# Designing a nanobody against bleomycin resistance protein

The target, a bacterial bleomycin resistance protein: MNASRMNPILPVSDLPHVVAVLTSILGRRATFVDGERWAQFDLGGGRLALAAGGAAEDGPALAVKVSRLDATVARLRADGYRVGDTGRGPHERSATVTVDGATGWSVVLYEPLEP

The starting nanobody: QVQLQESGGGLVQAGDSLRLSCTTSGSLSDFAAVGWFRQAPGEEREFGASITSSGSTNYADSVKGRFTISRDNAKNTVYLQMNSLKAEDTAVYYCAAIGRFLFDYDDEYQYWGQGTQVTVSS

Structure prediction before any mutation:
Amino acid sequence: MNASRMNPILPVSDLPHVVAVLTSILGRRATFVDGERWAQFDLGGGRLALAAGGAAEDGPALAVKVSRLDATVARLRADGYRVGDTGRGPHERSATVTVDGATGWSVVLYEPLEP
Amino acid sequence: QVQLQESGGGLVQAGDSLRLSCTTSGSLSDFAAVGWFRQAPGEEREFGASITSSGSTNYADSVKGRFTISRDNAKNTVYLQMNSLKAEDTAVYYCAAIGRFLFDYDDEYQYWGQGTQVTVSS
């Protein structure tokens, strides 16, 4: 199948505090921490991301890792769904799908670039 | 597209110091962490040291207190200062980096340099 992972991304204002609270709740440490801007927790095959600072400005999202980004975007547009322009970061490509504009969160499809 | 270039290796005597450099082809801020690994002949590659984008450092026990990792964002360069070198530090030293992804992170190093030889003689 095309999709291989779903990662909720929650914006936070105080990353060290939220990481400490979640560590206590989950009984697990974050599996990755990048300064005070990003942290991840893995549990039961799921991954939760916490975004702070500039990374938090995009608001809540469900990130979905896909292996065929361009084909997925083309199919969604052909089916009448609203998909934003494909973006490119240093290590991945992505596109945002508007699913429920009333609630202020989005789906972000991403595909890692080959190293 | 991403390239890591090590420099500064060579032949030194036990007790000497040596500084390795790792220059990235893009901005150093594009990486969540940069680290140094080493591999002696016939051995598995082992972790030496790492530095995160926030400046947090981590060291293997075998080099702690003798090696110092640092970064210079303006020069897109990470340094490994190696003091009090021992014959057992003889190895090929590899620079490696973890990308700063926007949507998830794997903690595996994705980018690797070609390595630089360090030889410590008695």

Residues are numbered sequentially along each chain, not by an antibody scheme. The structures were modelled rather than measured, so every effect on binding is a prediction.

The site lay mostly on the target's β-strands. It offered a largely nonpolar patch (Ile9, Val108, Tyr110), a basic pair (Arg5, Arg47), a strand carrying Phe32 and Asp34, and a stretch from Pro90 to Glu92. The binder made most of its contacts through CDR3, with some from CDR1 and CDR2. Each trial changed the template, meaning the best design up to that point.

## CDR3 and the strand surface

Trial 1 changed aspartate 30 to phenylalanine and phenylalanine 103 to histidine, and the variant was predicted to bind worse. In the template, the binder's Phe103 lay across the target's nonpolar patch, while Asp30 met target Pro90 and His91. The variant could not be placed reliably. Histidine may have been too polar for the patch, though either change could have been responsible.

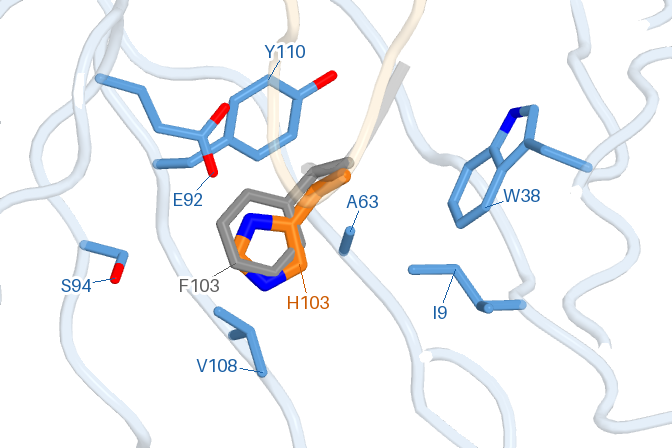
Phenylalanine 103 to histidine near target Ile9, Val108 and Tyr110, with the old side chain gray, the new one orange and target residues blue. These views use one predicted model apiece and draw its polar contacts as dashes; the discussion ignores those that don't recur across predictions.

Trial 2 changed isoleucine 98 to arginine, arginine 100 to lysine, phenylalanine 101 to threonine and tyrosine 105 to valine. The modelled interaction got stronger, and this became the template. The binder's Arg98 settled against target Phe32. Lys100 gave up a salt bridge to target Asp34 but also left the like-charged Arg37, and binder Thr52 and Ser54 gained hydrogen bonds to Asp34. Thr101 still met target His91 and Glu92. Val105 lost the tyrosine's side-chain hydrogen bonds but kept its backbone bonds to target Gln40 and Arg47. Binder Asp106 lost its salt bridges, so the gain probably reflected an overall rearrangement.

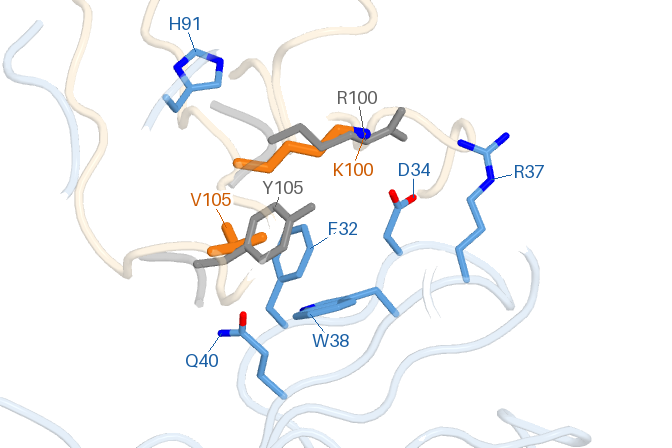
Tyrosine 105 to valine and arginine 100 to lysine, with target Phe32, Asp34, Arg37 and Gln40.

Trial 3, aspartate 104 to asparagine with aspartate 107 to leucine, was predicted to destabilize the complex greatly. The binder's Asp104 had formed salt bridges with target Arg5 and Arg47, and Asp107 with Arg47. No dependable complex emerged, plausibly because neutral side chains left these arginines without their partners.

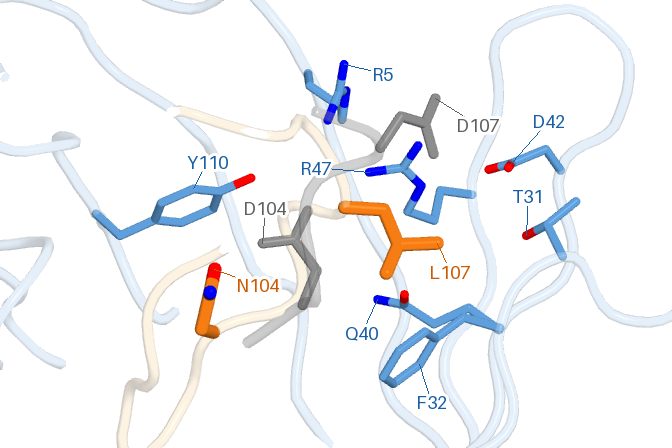
Aspartate 104 to asparagine and aspartate 107 to leucine, near target Arg5, Asp42 and Arg47.

## The His91 loop and the Asp34 strand

Trial 4 changed aspartate 30 to glutamine and threonine 101 to glutamine, giving a much poorer predicted binder. The binder's Asp30 had bonded to target His91 through its backbone, and Thr101 had rested against His91 and Glu92. The longer glutamines may have fitted badly, but the variant's position was too uncertain to tell.

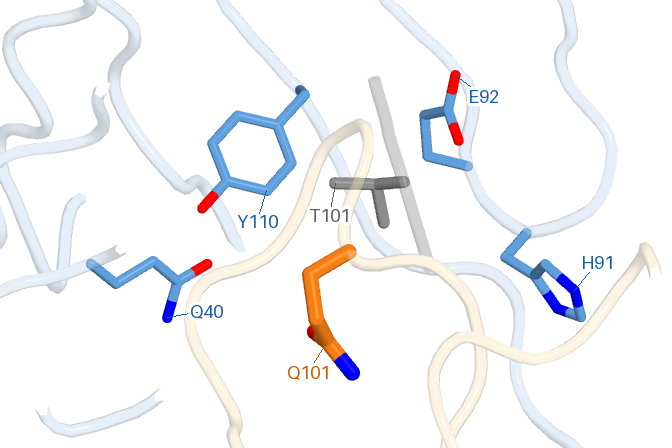
Threonine 101 to glutamine, laid onto the template's pose, near target His91 and Glu92.

In trial 5, alanine 33 to arginine and serine 54 to leucine made the modelled interaction far weaker. The binder's Ala33 had only grazed target Phe32, whereas Ser54 had hydrogen-bonded to Asp34 and the Gly35 backbone. Leucine lacks serine's hydroxyl, and arginine may have been too large for alanine's place. Without a trustworthy model, neither explanation could be checked.

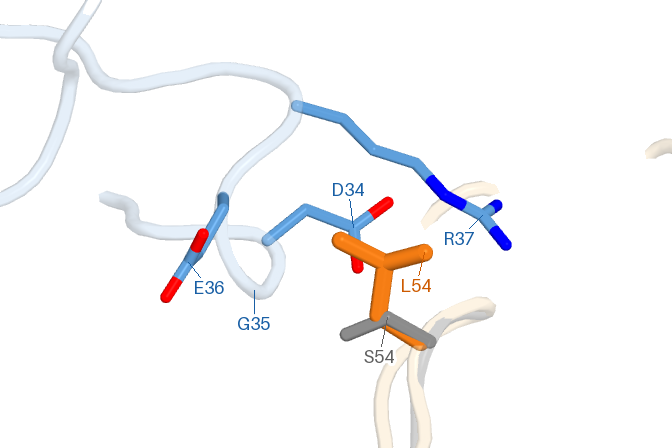
Serine 54 to leucine, laid onto the template's pose, near target Asp34 and Gly35.

Trial 6 changed serine 53 to methionine and aspartate 107 to glutamate. The variant was predicted to bind better and became the template. The binder's Met53 lost a hydrogen bond to target Asp34, while Glu107 lost the salt bridge to target Arg47 and stayed near the like-charged Asp42. These contacts did not explain the gain.

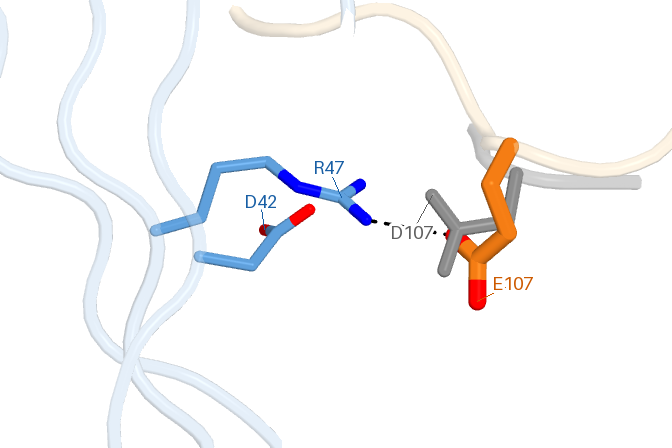
Aspartate 107 to glutamate, with target Asp42 and Arg47.

## The nonpolar patch and the basic pair

Trial 7 combined phenylalanine 103 to histidine with glutamine 110 to tyrosine and was predicted to bind far more weakly. The binder's Gln110 had touched target Pro115, and Phe103 had covered target Ile9, Ala63, Glu92, Ser94, Val108 and Tyr110. As in trial 1, no reliable arrangement was found, which cast suspicion on the histidine common to both.

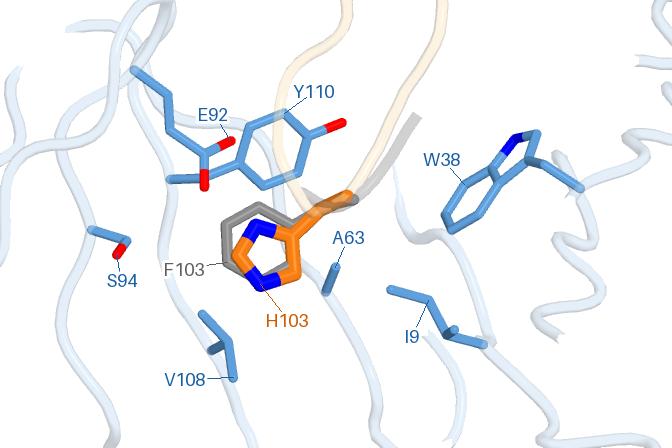
Phenylalanine 103 to histidine, among target Ile9, Ala63, Val108 and Tyr110.

Trial 8 changed phenylalanine 31 to histidine and aspartate 104 to threonine, yielding a poorer predicted binder. The binder's His31 scarcely reached target His91, which the phenylalanine had contacted. Thr104 hydrogen-bonded to target Gln40 and Arg47 but lost the salt bridges and the hydrogen bonds to Asn7 and Tyr110. A hydroxyl seemed only a partial substitute for a carboxylate.

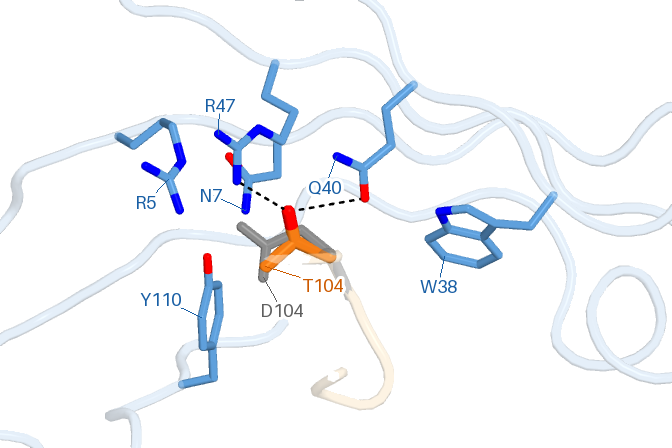
Aspartate 104 to threonine, with target Arg5, Gln40, Arg47 and Tyr110.

## CDR2 and the CDR3 flanks

Trial 9, serine 54 to tyrosine with glycine 99 to arginine, left predicted binding about the same, and the template was kept. The binder's Tyr54 retained the backbone bond to target Asp34 and leaned on Arg37, but lost serine's side-chain bonds. Arg99 reached target His91 and the Leu113 backbone. Gains and losses may have cancelled, and bulk at position 54 was evidently tolerable in this combination.

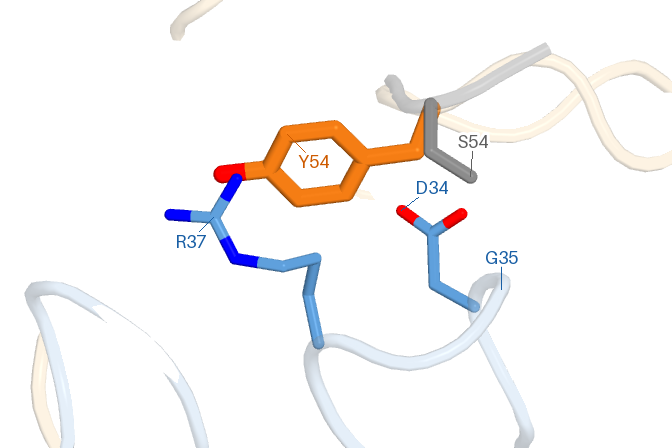
Serine 54 to tyrosine, with target Asp34, Gly35 and Arg37.

Trial 10 changed threonine 101 to valine and tyrosine 111 to glutamine, and the modelled interaction got much weaker. The binder's Val101 kept threonine's contacts and added target Tyr110, but Gln111 lost the hydrogen bond to target His91 and most contact with Pro115. Binder Phe103 also lost touch with target Ala63, Glu92 and Ser94, suggesting that the changes had unseated a neighbor.

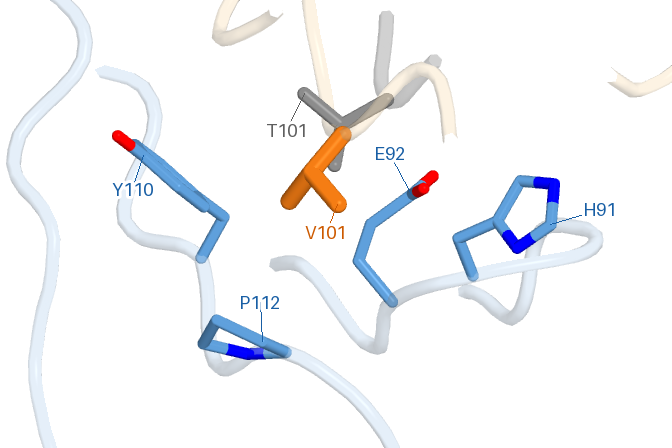
Threonine 101 to valine, near target His91, Glu92 and Tyr110.

With threonine 52 to aspartate and glycine 99 to glutamine, trial 11 was predicted to bind far worse. The binder's Thr52 had touched target Phe32 and hydrogen-bonded to Asp34, while Gly99 had only brushed His91. The variant had no convincing placement. Since position 99 had accepted arginine in trial 9, repulsion between the new aspartate and target Asp34 was the likelier cause.

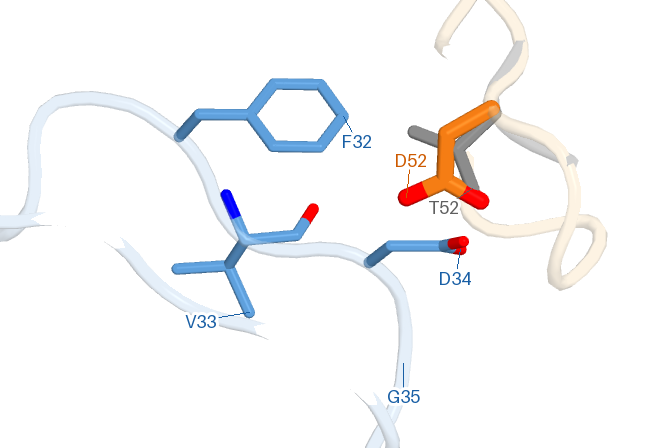
Threonine 52 to aspartate, laid onto the template's pose, near target Phe32 and Asp34.

## The center of CDR3 and its neighbors

Trial 12 changed alanine 32 to asparagine and phenylalanine 103 to glutamine, which was predicted to destabilize the complex severely. The binder's Ala32 had sat against target Phe32, and Phe103 on the nonpolar patch. Both changes put polar amides where hydrocarbon had been, which may explain why no credible complex was modelled.

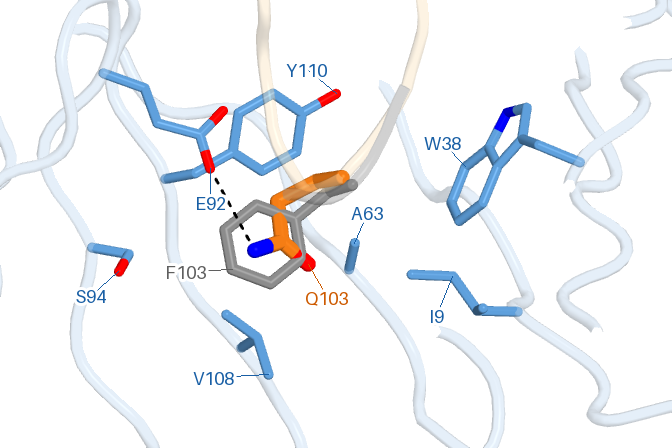
Phenylalanine 103 to glutamine, among target Ile9, Val108 and Tyr110.

Trial 13 paired aspartate 104 to glycine with tyrosine 111 to phenylalanine and produced a far poorer predicted binder. Its position on the target was unresolved. The changes removed the carboxylate that had engaged target Arg5 and Arg47 and the hydroxyl available to target His91, and both losses could have contributed.

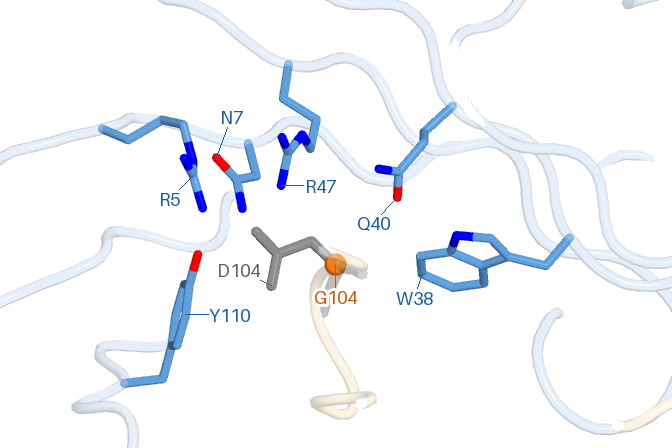
Aspartate 104 to glycine, near target Arg5, Asn7, Arg47 and Tyr110.

Trial 14 changed leucine 102 to serine and glutamate 107 to leucine. It was predicted to bind more tightly and became the template. The binder's Leu102 had made only glancing contacts, whereas Ser102 hydrogen-bonded to target Glu92 through both backbone and side chain. Leu107 lay against target Thr31 and Asp42, removing a like-charge pairing. Both changes plausibly helped, despite some lost CDR1 contacts. Leucine 107 had also appeared in trial 3, which pointed to the loss of Asp104 as the problem there.

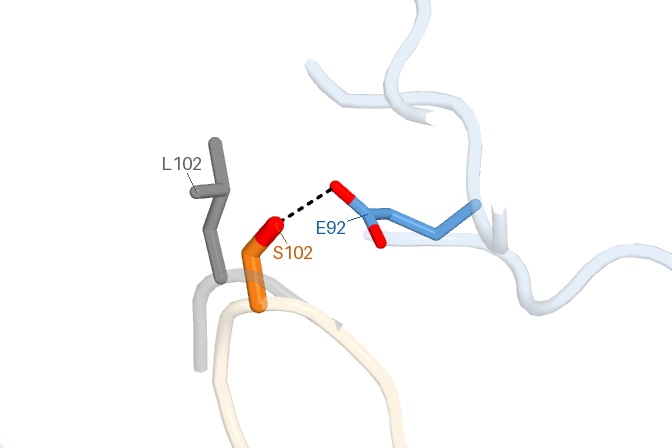
Leucine 102 to serine, with target Glu92.

In trial 15, valine 105 to leucine and leucine 107 to aspartate weakened the modelled interaction greatly. The binder's Asp107 gained salt bridges to target Arg5 and Arg47, and Leu105 added backbone bonds. However, position 107 left target Thr31 and Asp42, and binder Arg98 lost target Thr31 and Phe32 and approached the like-charged Arg47. The new bonds apparently did not repay that disruption.

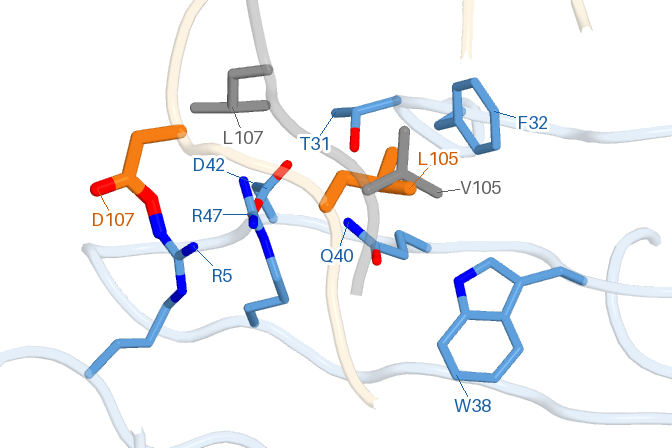
Valine 105 to leucine and leucine 107 to aspartate, with target Arg5, Phe32, Asp42 and Arg47.

## The Gly35 edge and the CDR3 loop

Trial 16 changed glycine 55 to leucine and serine 56 to threonine. The pair was predicted to stabilize the complex and was carried into the template. The binder's Leu55 only skimmed target Asp34, Thr56 kept serine's bond to the target Gly35 backbone, and Ser54 lost its own bond there. The contacts offered no clear reason for the improvement.

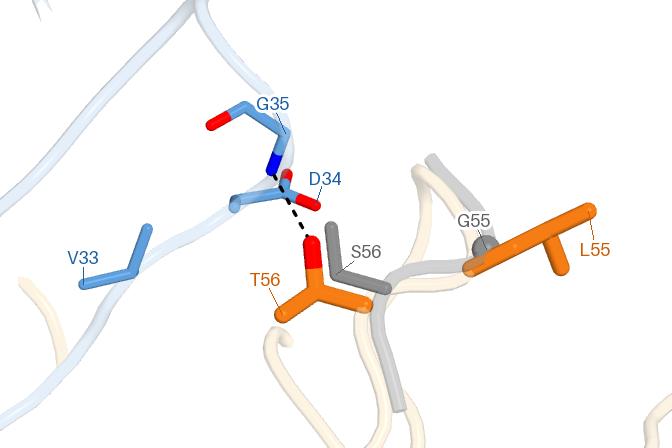
Serine 56 to threonine and glycine 55 to leucine, with target Val33, Asp34 and Gly35.

Trial 17, arginine 98 to leucine with aspartate 104 to glycine, was predicted to bind more weakly. The binder's Leu98 lost the hydrogen bond to the target Thr31 backbone and most contact with Phe32. Gly104 lost its salt bridges and hydrogen bonds. New contacts with target His91 and Asn7 elsewhere apparently could not compensate.

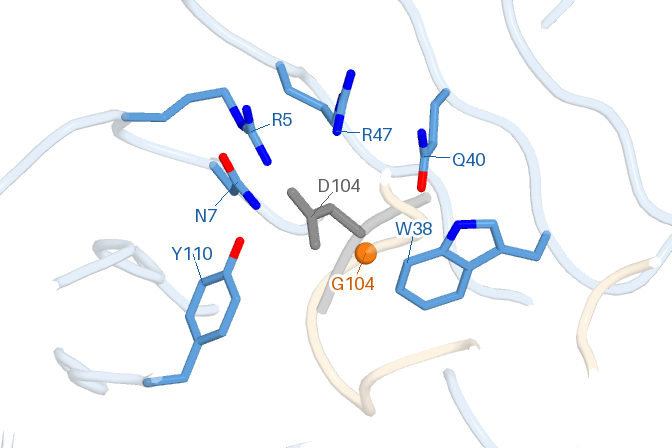
Aspartate 104 to glycine, with target Arg5, Asn7, Arg47 and Tyr110.

Trial 18 changed methionine 53 to serine, lysine 100 to histidine, threonine 101 to proline and valine 105 to serine. Predicted binding was far worse, with no reliable placement. The binder's Met53 had hardly met the target, but Lys100 had touched target His91, Thr101 had touched Glu92, Tyr110 and Pro112, and Val105 had touched Phe32. Proline may have distorted the loop, though no single change could be blamed.

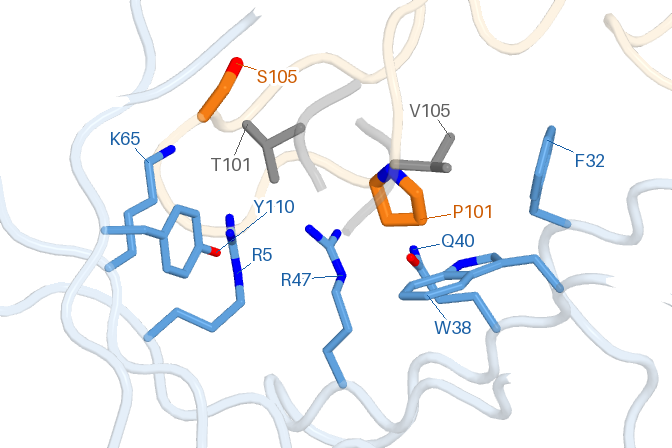
Threonine 101 to proline and valine 105 to serine, laid onto the template's pose, near target Phe32, Arg47 and Tyr110.

Trial 19 changed alanine 33 to glycine, phenylalanine 103 to isoleucine, valine 105 to threonine and leucine 107 to asparagine. The modelled interaction got far weaker, and its geometry was uncertain. The binder's Ala33 had contributed little contact, but the other changes made side chains near target Phe32 and Thr31 more polar and removed the ring from the patch. Isoleucine, although nonpolar, may have lacked the breadth to cover it.

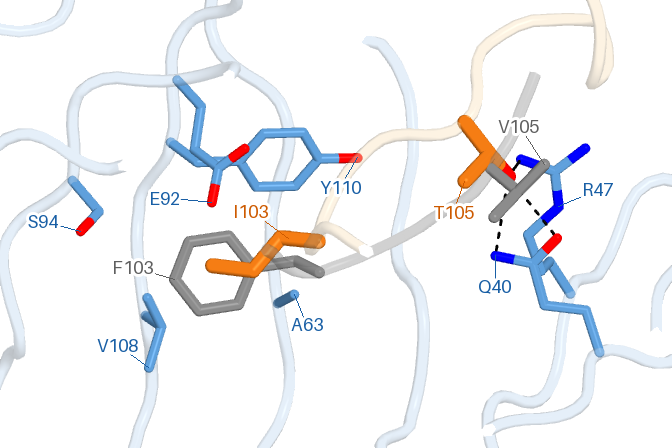
Phenylalanine 103 to isoleucine and valine 105 to threonine, near target Gln40, Arg47, Val108 and Tyr110.

## What the target wants

The best design came from trial 16 and carried the changes of trials 2, 6, 14 and 16. It had a confidently modelled interface and was predicted to bind far better than the start.

Its sequence: QVQLQESGGGLVQAGDSLRLSCTTSGSLSDFAAVGWFRQAPGEEREFGASITMSLTTNYADSVKGRFTISRDNAKNTVYLQMNSLKAEDTAVYYCAARGKTSFDVDLEYQYWGQGTQVTVSS

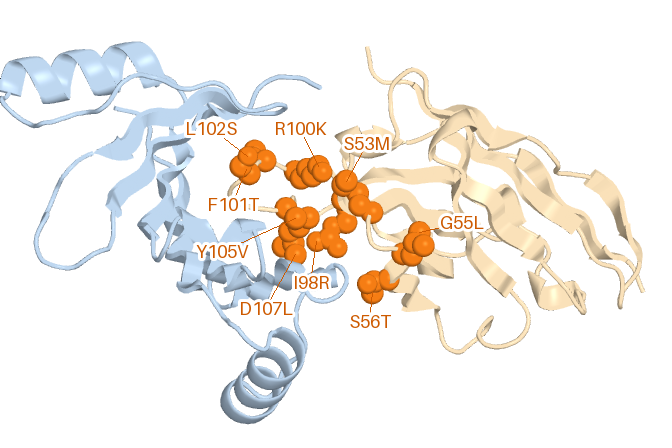
The final complex, with the target pale blue, the binder pale orange and side chains that differ from the start as orange spheres.

The predictions favored a CDR3 centered on binder Phe103, an aromatic ring over the target's nonpolar patch, and Asp104, a carboxylate between target Arg5 and Arg47. Every variant that replaced either did worse, although always alongside other changes. Around them, the favored binder had a small hydrogen-bonding Ser102 for target Glu92, compact Thr101 and Val105, a nonpolar Leu107 beside target Thr31 and Asp42, and Arg98 reaching Thr31 and Phe32. In CDR2, hydroxyls at positions 52, 54 and 56 served target Asp34 and Gly35, while binder Tyr111 rested against target Pro115.

The predictions argued against polar or smaller side chains at binder position 103, a neutral residue at 104, an acid at 52, and adding salt bridges at the cost of neighboring contacts.